The starting design is a nanobody directed at nitrogen regulatory protein P-II.

Target sequence: MKKIEAIIKPFKLDEVKQALLAFDVMGLTVTEAKGFGPKNARTEFYRGVGYDLDFIPAVKIEVTLDDGASGAVVEAIRQAATTGGAGDGKIFVSSVEKVVRIRTGETGRDAI

Starting nanobody: QVQLQESGGGLVQAGGSLRLSCAASGRIFNIIYMGWFRQAPGTEREFVAAIHWASGPTYYADSVKGRFTISIDKAKNTVYLQMNSLKPEDTAVYYCAAYVQLAGGGYEKYWGQGTQVTVSS

This is the structural model for those sequences.
Amino acid sequence: MKKIEAIIKPFKLDEVKQALLAFDVMGLTVTEAKGFGPKNARTEFYRGVGYDLDFIPAVKIEVTLDDGASGAVVEAIRQAATTGGAGDGKIFVSSVEKVVRIRTGETGRDAI
Amino acid sequence: QVQLQESGGGLVQAGGSLRLSCAASGRIFNIIYMGWFRQAPGTEREFVAAIHWASGPTYYADSVKGRFTISIDKAKNTVYLQMNSLKPEDTAVYYCAAYVQLAGGGYEKYWGQGTQVTVSS
């Protein structure tokens, strides 16, 4: 079982959600986030103070799904989220040892 | 309101080919996605392939890439799965799925009843 975490531009959220509908994904979690990276280093230099950390708004999408579908889902998210520009984000794929549904105690695929 | 009718399943020897079809009918305003899932006895239903109806992107499970091809006929509201180089591991009931916008409004997902594919060694 795989967990996919995608950090994307906020305005791409709806397009990514729509792409995920093709995969029978039963639910996803969205978290508001702020990112910093090489683009912000240029902004920091422009302002002339070494402490100005211009974080860029982002969202994190989390889904859990079967191993066999993870490659296809990653590609669908990437295509939906890309603008071709800086700050398009990243997708992380990790293995999930255990999933437990809080309401019922169901585990594994039954929990998702 | 919406019905999905699969066809094209059957028995085939390993290395052989089959082509599945799934026609969507009923009170459909737009099809958003169509795709295929499969379930072998004693296993969970798993994703096989999907296609975005309007723009055409296709997606495949790792286990079928290079062997299976999804395609559509928009005029017939039909999706196809061309399955080549079949393996015994491909033995399953294959389900068509569609995510549609209904003529009366709203969006819903529909499943077909499934078609059996059996690959003998």

Every structure and outcome here reflects how a structure prediction model sees the interface, and none is a laboratory measurement. Residues are numbered sequentially along each chain, not by an antibody scheme.

The nanobody meets a largely helical patch, using its framework as well as its CDR loops. Its Phe37, Phe47 and Tyr59 gather around target Phe23, and Tyr59 also hydrogen-bonds to target Gln79. Next door, target Asp24 lies against binder Phe37 and Trp111 and forms a salt bridge with binder Lys109. Binder Tyr33 and Tyr99 cover the target helix from Gln18 to Ala22. Elsewhere, binder Glu44 and Arg45 engage target Arg109, while binder Asp62 and target Gly68 share a backbone hydrogen bond.

Each mutant is compared with its parent, the best design up to that point. All substitutions are in the binder.

## Mutant 1: S55L

S55L leaves predicted binding about the same, and the parent stays. Neither serine nor leucine keeps a lasting contact with the target from this CDR2 position, so the added hydrophobic surface probably has nothing to bury itself against.

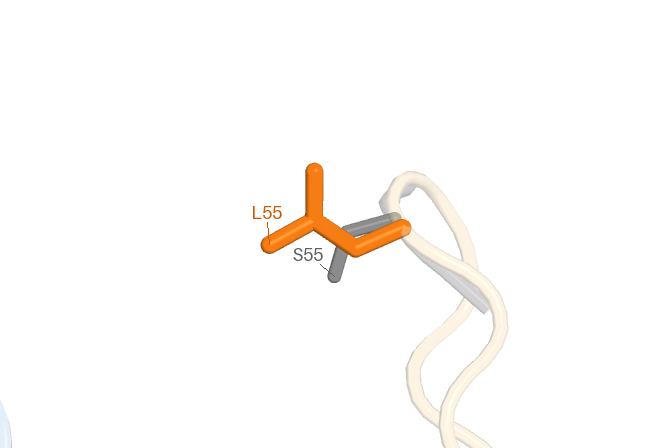
S55L, with the old side chain in gray and the new in orange; target residues, blue in these close-ups, are too distant to appear. Throughout, dashed lines are the polar contacts of just the one model drawn; some don't hold up in repeat predictions, and the text doesn't count them.

## Mutant 2: G106V

G106V is computed to be roughly neutral and is not kept. Valine adds bulk and restricts the backbone of CDR3, but like the glycine it replaces, it has no persistent partner on the target.

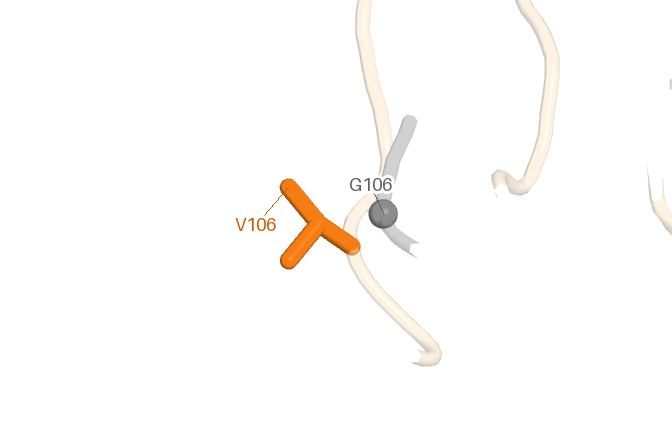
G106V, with no target residue near enough to draw.

## Mutant 3: Y59R

Y59R is a large predicted loss. In the parent, this CDR2 tyrosine rests against target Phe23 and Ala76 and hydrogen-bonds to Gln79. With arginine, the nanobody can no longer be placed reliably on the target. A flexible, charged side chain is probably a poor replacement for a ring on this nonpolar surface.

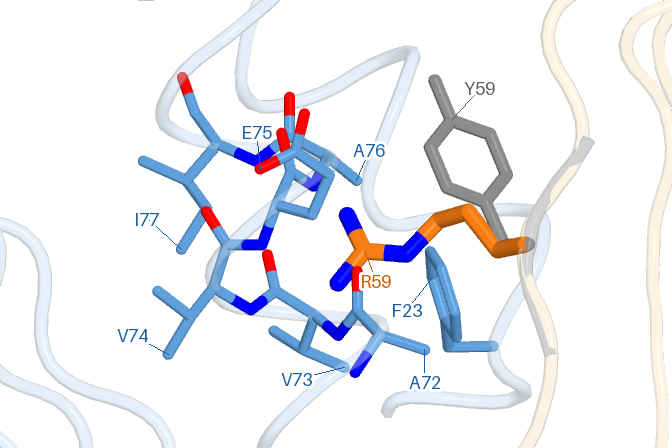
Y59R laid onto the parent's pose, with target residues including Phe23, Ala72, Glu75 and Ala76.

## Mutant 4: K109Y

The K109Y mutant is expected to be a much weaker binder. The CDR3 lysine lies along target Asp24 and pairs with its charge, whereas the mutant has no dependable binding geometry. A rigid, neutral ring plausibly fits this acidic spot less well than a long, positive side chain.

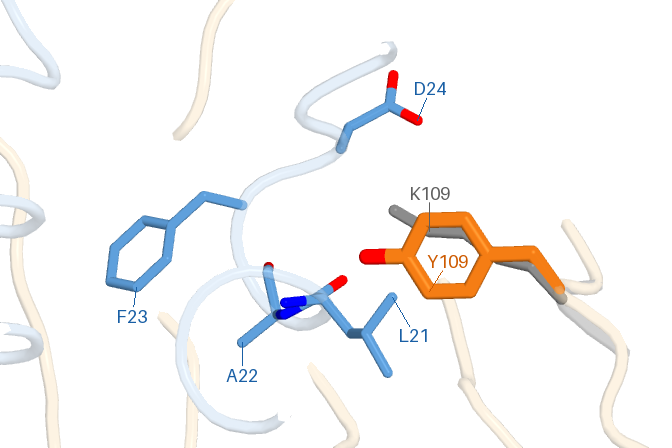
K109Y laid onto the parent's pose, beside target Leu21, Ala22, Phe23 and Asp24.

## Mutant 5: Y59P

Y59P is computed to be strongly unfavorable, so the starting design remains the parent. The modelled complex becomes uncertain. Proline lacks the reach of tyrosine toward target Phe23 and Ala76, and it may also distort the binder's backbone.

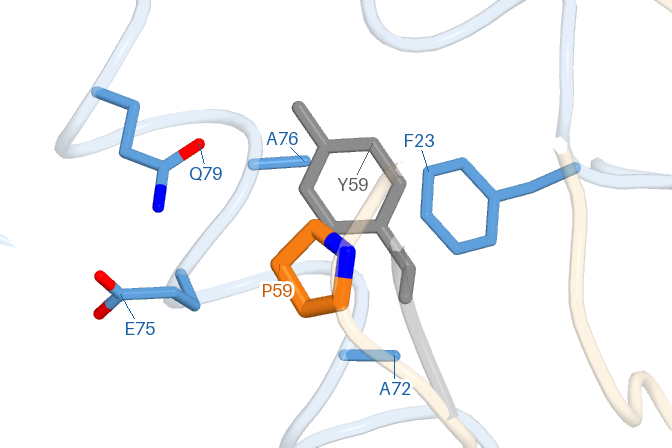
Y59P with target Phe23, Ala72, Glu75, Ala76 and Gln79.

## Mutant 6: I32L

I32L brings a predicted gain and is carried forward. Isoleucine at this CDR1 position only grazes target Gln18, while leucine settles against it. The two side chains have the same size and similar hydrophobicity, so shape is the likely cause: leucine branches farther from the backbone, which may put its bulk closer to the target helix.

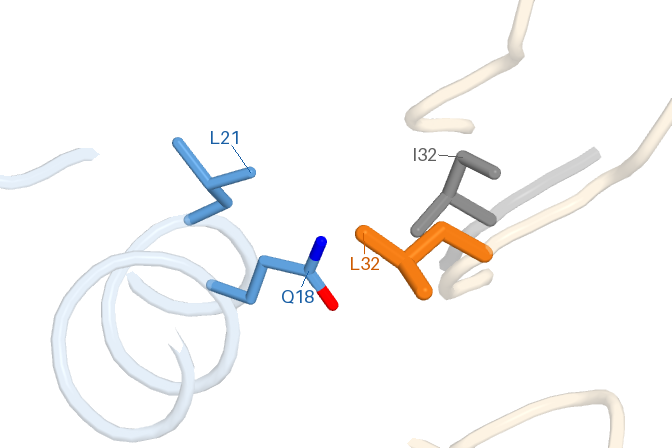
I32L beside target Gln18 and Leu21.

## Mutant 7: Y59L, Y107R and K109R

Combining Y59L, Y107R and K109R gives a far poorer predicted binder. In the parent, Tyr59 touches target Phe23, Glu75, Ala76 and Gln79, Tyr107 brushes target Gln18, and Lys109 pairs with target Asp24. The mutant's placement is too uncertain to assign new contacts. Losing the ring at 59 is a reasonable suspect given the earlier results, but the three effects cannot be separated.

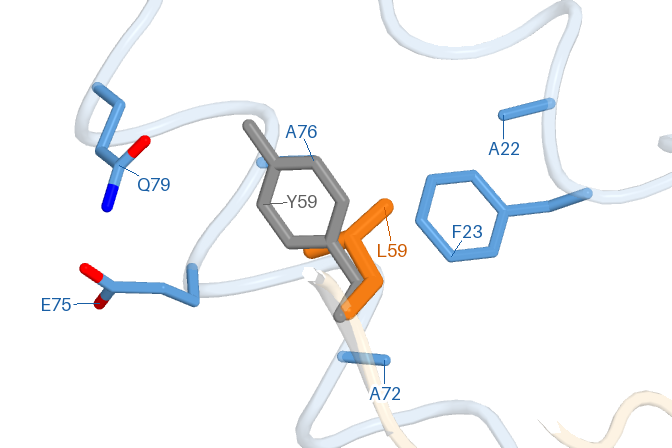
Y59L from this mutant, laid onto the parent's pose near target Phe23, Glu75, Ala76 and Gln79.

## Mutant 8: Y59A

Y59A produces a large predicted loss. Alanine removes the ring that covers target Phe23, Glu75 and Ala76, along with the hydroxyl that reaches Gln79, and no convincing complex results. Since alanine brings neither charge nor proline's backbone constraint, the missing tyrosine side chain itself seems sufficient to explain the loss.

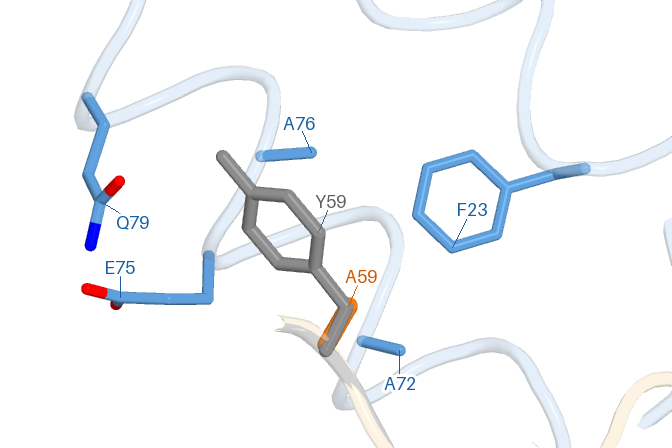
Y59A laid onto the parent's pose, with target Phe23, Ala72, Glu75, Ala76 and Gln79.

## Mutant 9: Y33F

With Y33F, predicted binding is essentially unchanged, and the parent keeps its tyrosine. Either ring lies against target Ala19 and Ala22. These small nonpolar side chains offer a surface for a flat ring, and the hydroxyl appears to add little.

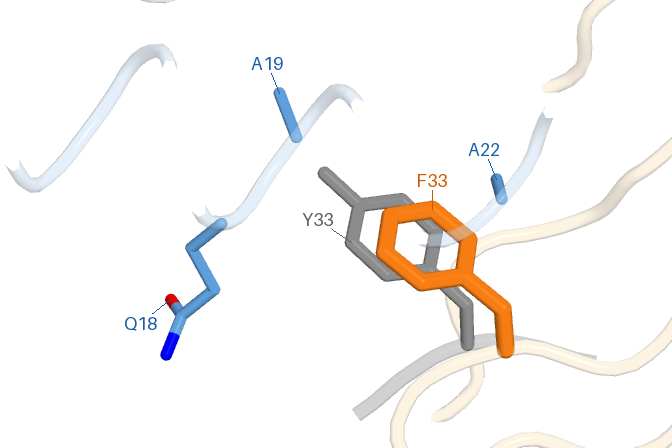
Y33F beside target Gln18, Ala19 and Ala22.

## Mutant 10: Y99N

Y99N is computed to be favorable and joins I32L in the parent. The CDR3 tyrosine leans on target Leu21; asparagine keeps that contact and adds a hydrogen bond to the Leu21 backbone. Binder Tyr59 also comes to rest against target Gln79. A short amide may suit the exposed backbone better than a bulky ring, although the gain could also reflect this wider adjustment.

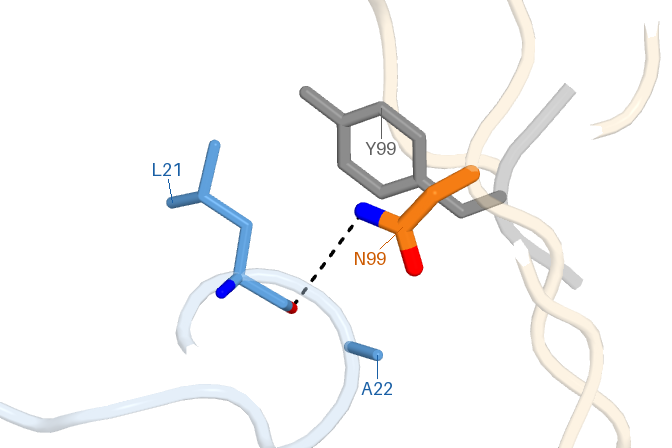
Y99N beside target Leu21 and Ala22.

## Mutant 11: Y33F, Y107Q and K109H

Together, Y33F, Y107Q and K109H are expected to make a much weaker binder. In the parent, Tyr33 covers target Ala19 and Ala22, Tyr107 meets target Gln18, and Lys109 bonds to both target Asp24 and the Leu21 backbone. The mutant finds no well-defined position. Y33F was neutral in the previous parent, which points toward the other substitutions. Histidine is shorter than lysine and mostly uncharged, but Y107Q may contribute too.

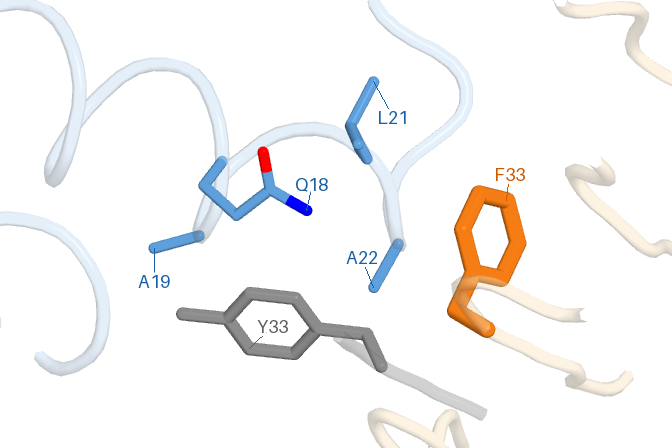
Y33F from this mutant, with target Gln18, Ala19, Leu21 and Ala22.

## Mutant 12: N99D

N99D is computed to be very unfavorable. Asparagine touches target Leu21 and hydrogen-bonds to its backbone, while the aspartate mutant cannot be docked with confidence. Aspartate has nearly the same shape but is charged and cannot donate a side-chain hydrogen bond. Because tyrosine was tolerated without that bond, the cost of placing a negative charge here is the likelier explanation.

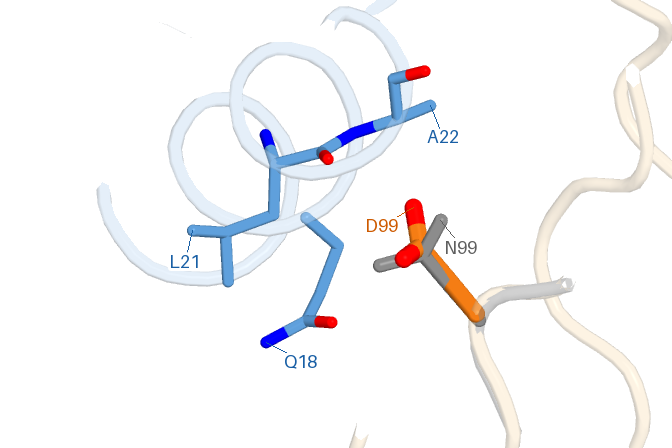
N99D laid onto the parent's pose, near target Gln18, Leu21 and Ala22.

## Mutant 13: Y59P

Y59P, now in the parent carrying I32L and Y99N, is again a large predicted loss. Tyrosine here spans target Phe23, Glu75, Ala76 and Gln79, and with proline the binding mode is unresolved. The gains elsewhere evidently do not make up for its removal.

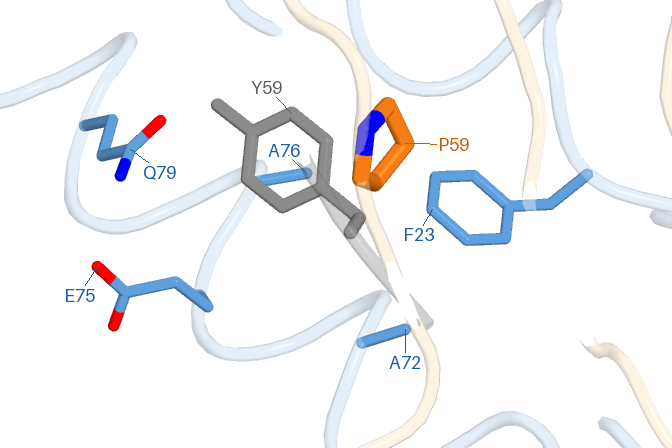
Y59P among target Phe23, Ala72, Glu75, Ala76 and Gln79.

## Mutant 14: L32F, Y33D and Y59F

The mutant with L32F, Y33D and Y59F is a far poorer predicted binder. It alters the residues facing target Gln18, the Ala19 and Ala22 pair, and the Phe23 patch, and it yields no trustworthy complex. Aspartate against the alanines is a plausible cause. With three simultaneous changes, the result does not show whether phenylalanine alone could serve at 32 or 59.

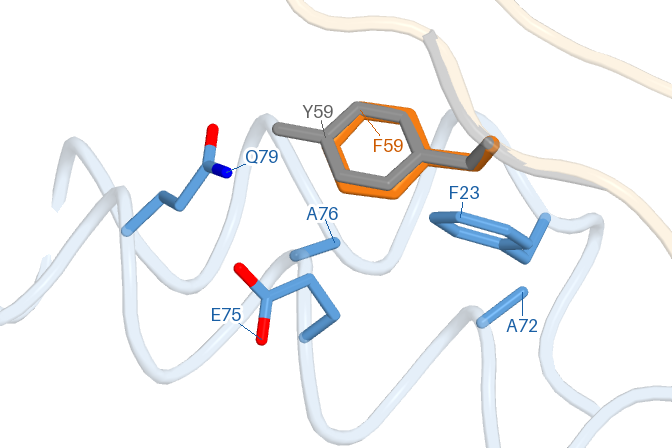
Y59F from this mutant, laid onto the parent's pose near target Phe23, Glu75, Ala76 and Gln79.

## Mutant 15: Y33I, Y59K and K109F

A large predicted loss follows from Y33I, Y59K and K109F. The rings facing target Ala19, Ala22 and Phe23 are gone, as is the positive charge beside target Asp24, and the nanobody's position becomes doubtful. The changes at 59 and 109 resemble Y59R and K109Y, though no single substitution can be blamed here.

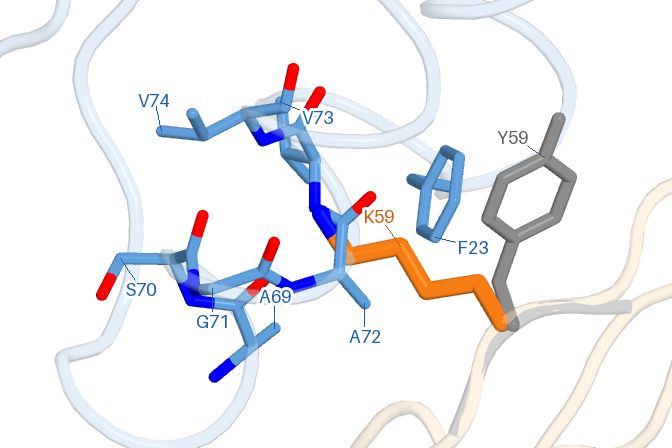
Y59K from this mutant, laid onto the parent's pose with target Phe23 and Ala69 through Val74.

## Mutant 16: Y33D

Y33D alone is computed to be strongly unfavorable. Tyrosine covers target Ala19 and Ala22, whereas aspartate gives no reliable arrangement. A carboxylate would probably give up water against those methyl groups with nothing to compensate. This substitution could be enough to account for mutant 14, without clearing the other two made there.

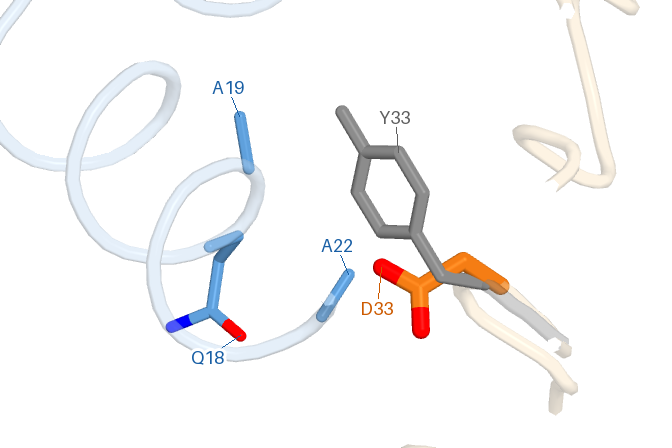
Y33D laid onto the parent's pose, beside target Gln18, Ala19 and Ala22.

## Mutant 17: Y33H

Y33H is expected to bind about as well as the parent and is not adopted. Histidine preserves the contact with target Ala19 and Ala22, supporting the idea that an uncharged ring is what suits this position. Binder Tyr59 eases away from target Gln79, and binder Lys109 loses its salt bridge to target Asp24 while gaining a hydrogen bond to the Phe23 backbone. That salt bridge therefore seems replaceable.

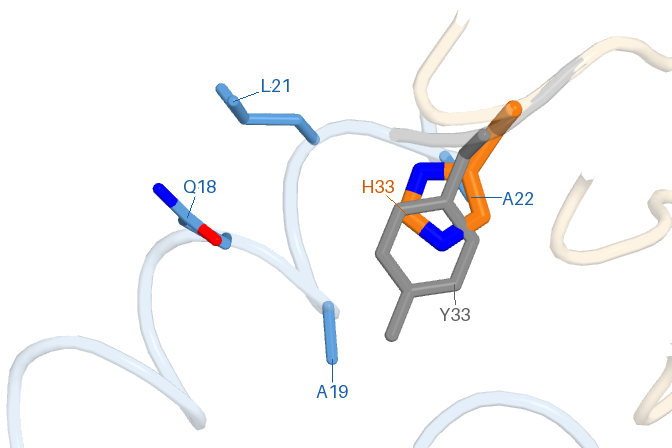
Y33H with target Gln18, Ala19, Leu21 and Ala22.

## Mutant 18: Y33H, P57L and K109R

Y33H, P57L and K109R together make a better predicted binder, which becomes the parent. His33 still covers target Ala19 and Ala22. In CDR2, Leu57 rests against target Gln79, which proline scarcely reached. Binder Arg109 keeps lysine's hydrogen bond to the target Leu21 backbone, adds one to the Ala22 backbone, and lies against Asp24 without the salt bridge. Binder Leu32 also extends its contact to target Leu21.

In exchange, binder Tyr59 loses its hydrogen bond and packing with target Gln79, and binder Asn99 loses its hydrogen bond to target Leu21. Since Y33H alone was neutral, the gain may come from leucine's larger nonpolar surface, arginine's broader set of hydrogen-bond donors, or the combination. Neither P57L nor K109R is tested alone.

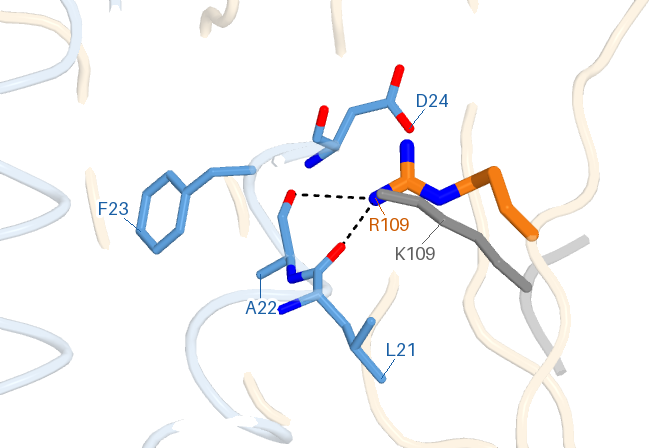
K109R from this mutant, beside target Leu21, Ala22, Phe23 and Asp24.

## Mutant 19: L32G

L32G is a large predicted loss and is discarded. Leucine touches target Gln18 and Leu21, while glycine maintains no contact. Binder Asn99 regains its hydrogen bond to the target Leu21 backbone, but this does not rescue the mutant. Lost packing is the likely cause, perhaps with added flexibility in CDR1.

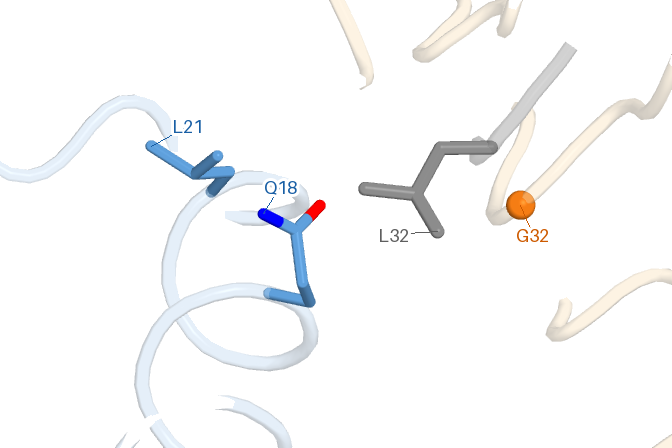
L32G beside target Gln18 and Leu21.

## The resulting design and what the target favors

The best design is mutant 18, which carries I32L, Y33H, P57L, Y99N and K109R. It is expected to be a much stronger binder than the starting nanobody, although its modelled interface is only moderately confident.

Final nanobody: QVQLQESGGGLVQAGGSLRLSCAASGRIFNILHMGWFRQAPGTEREFVAAIHWASGLTYYADSVKGRFTISIDKAKNTVYLQMNSLKPEDTAVYYCAANVQLAGGGYERYWGQGTQVTVSS

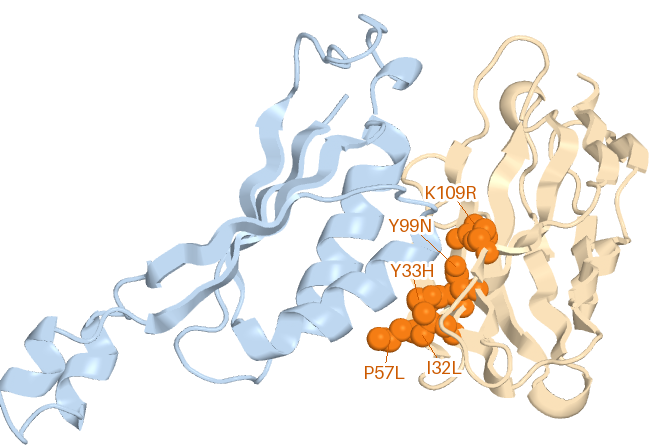
The final complex, with the target in pale blue, the binder in pale orange and side chains that differ from the start as orange spheres.

The predictions favor an aromatic cluster around target Phe23, made of binder Phe37, Phe47 and Tyr59. Every mutant lacking Tyr59 is a large predicted loss. Its ring probably matters more than its hydrogen bond to target Gln79, which the final design does without. The framework contacts are untested by substitution. They include Trp111 and an Arg45 salt bridge at target Asp24, and Glu44, which touches target Arg109 but sits near the like charge of target Asp110.

Along the target helix from Gln18 to Ala22, the predictions favor leucine at binder position 32, a ring at 33 (tyrosine, phenylalanine or histidine), and a small neutral amide at 99. Binder position 109 appears to want a long, positive hydrogen-bond donor, lysine or arginine, that reaches the target backbone beside Asp24. Leucine at 57 adds contact with target Gln79, though its support comes only from a combined mutant.

The substitutions to avoid, by these predictions, are aspartate at 33 or 99, glycine at 32, an aromatic ring at 109, and replacements for Tyr59. Adding hydrophobic side chains at 55 or 106, which make no lasting contact with the target, brings no computed benefit.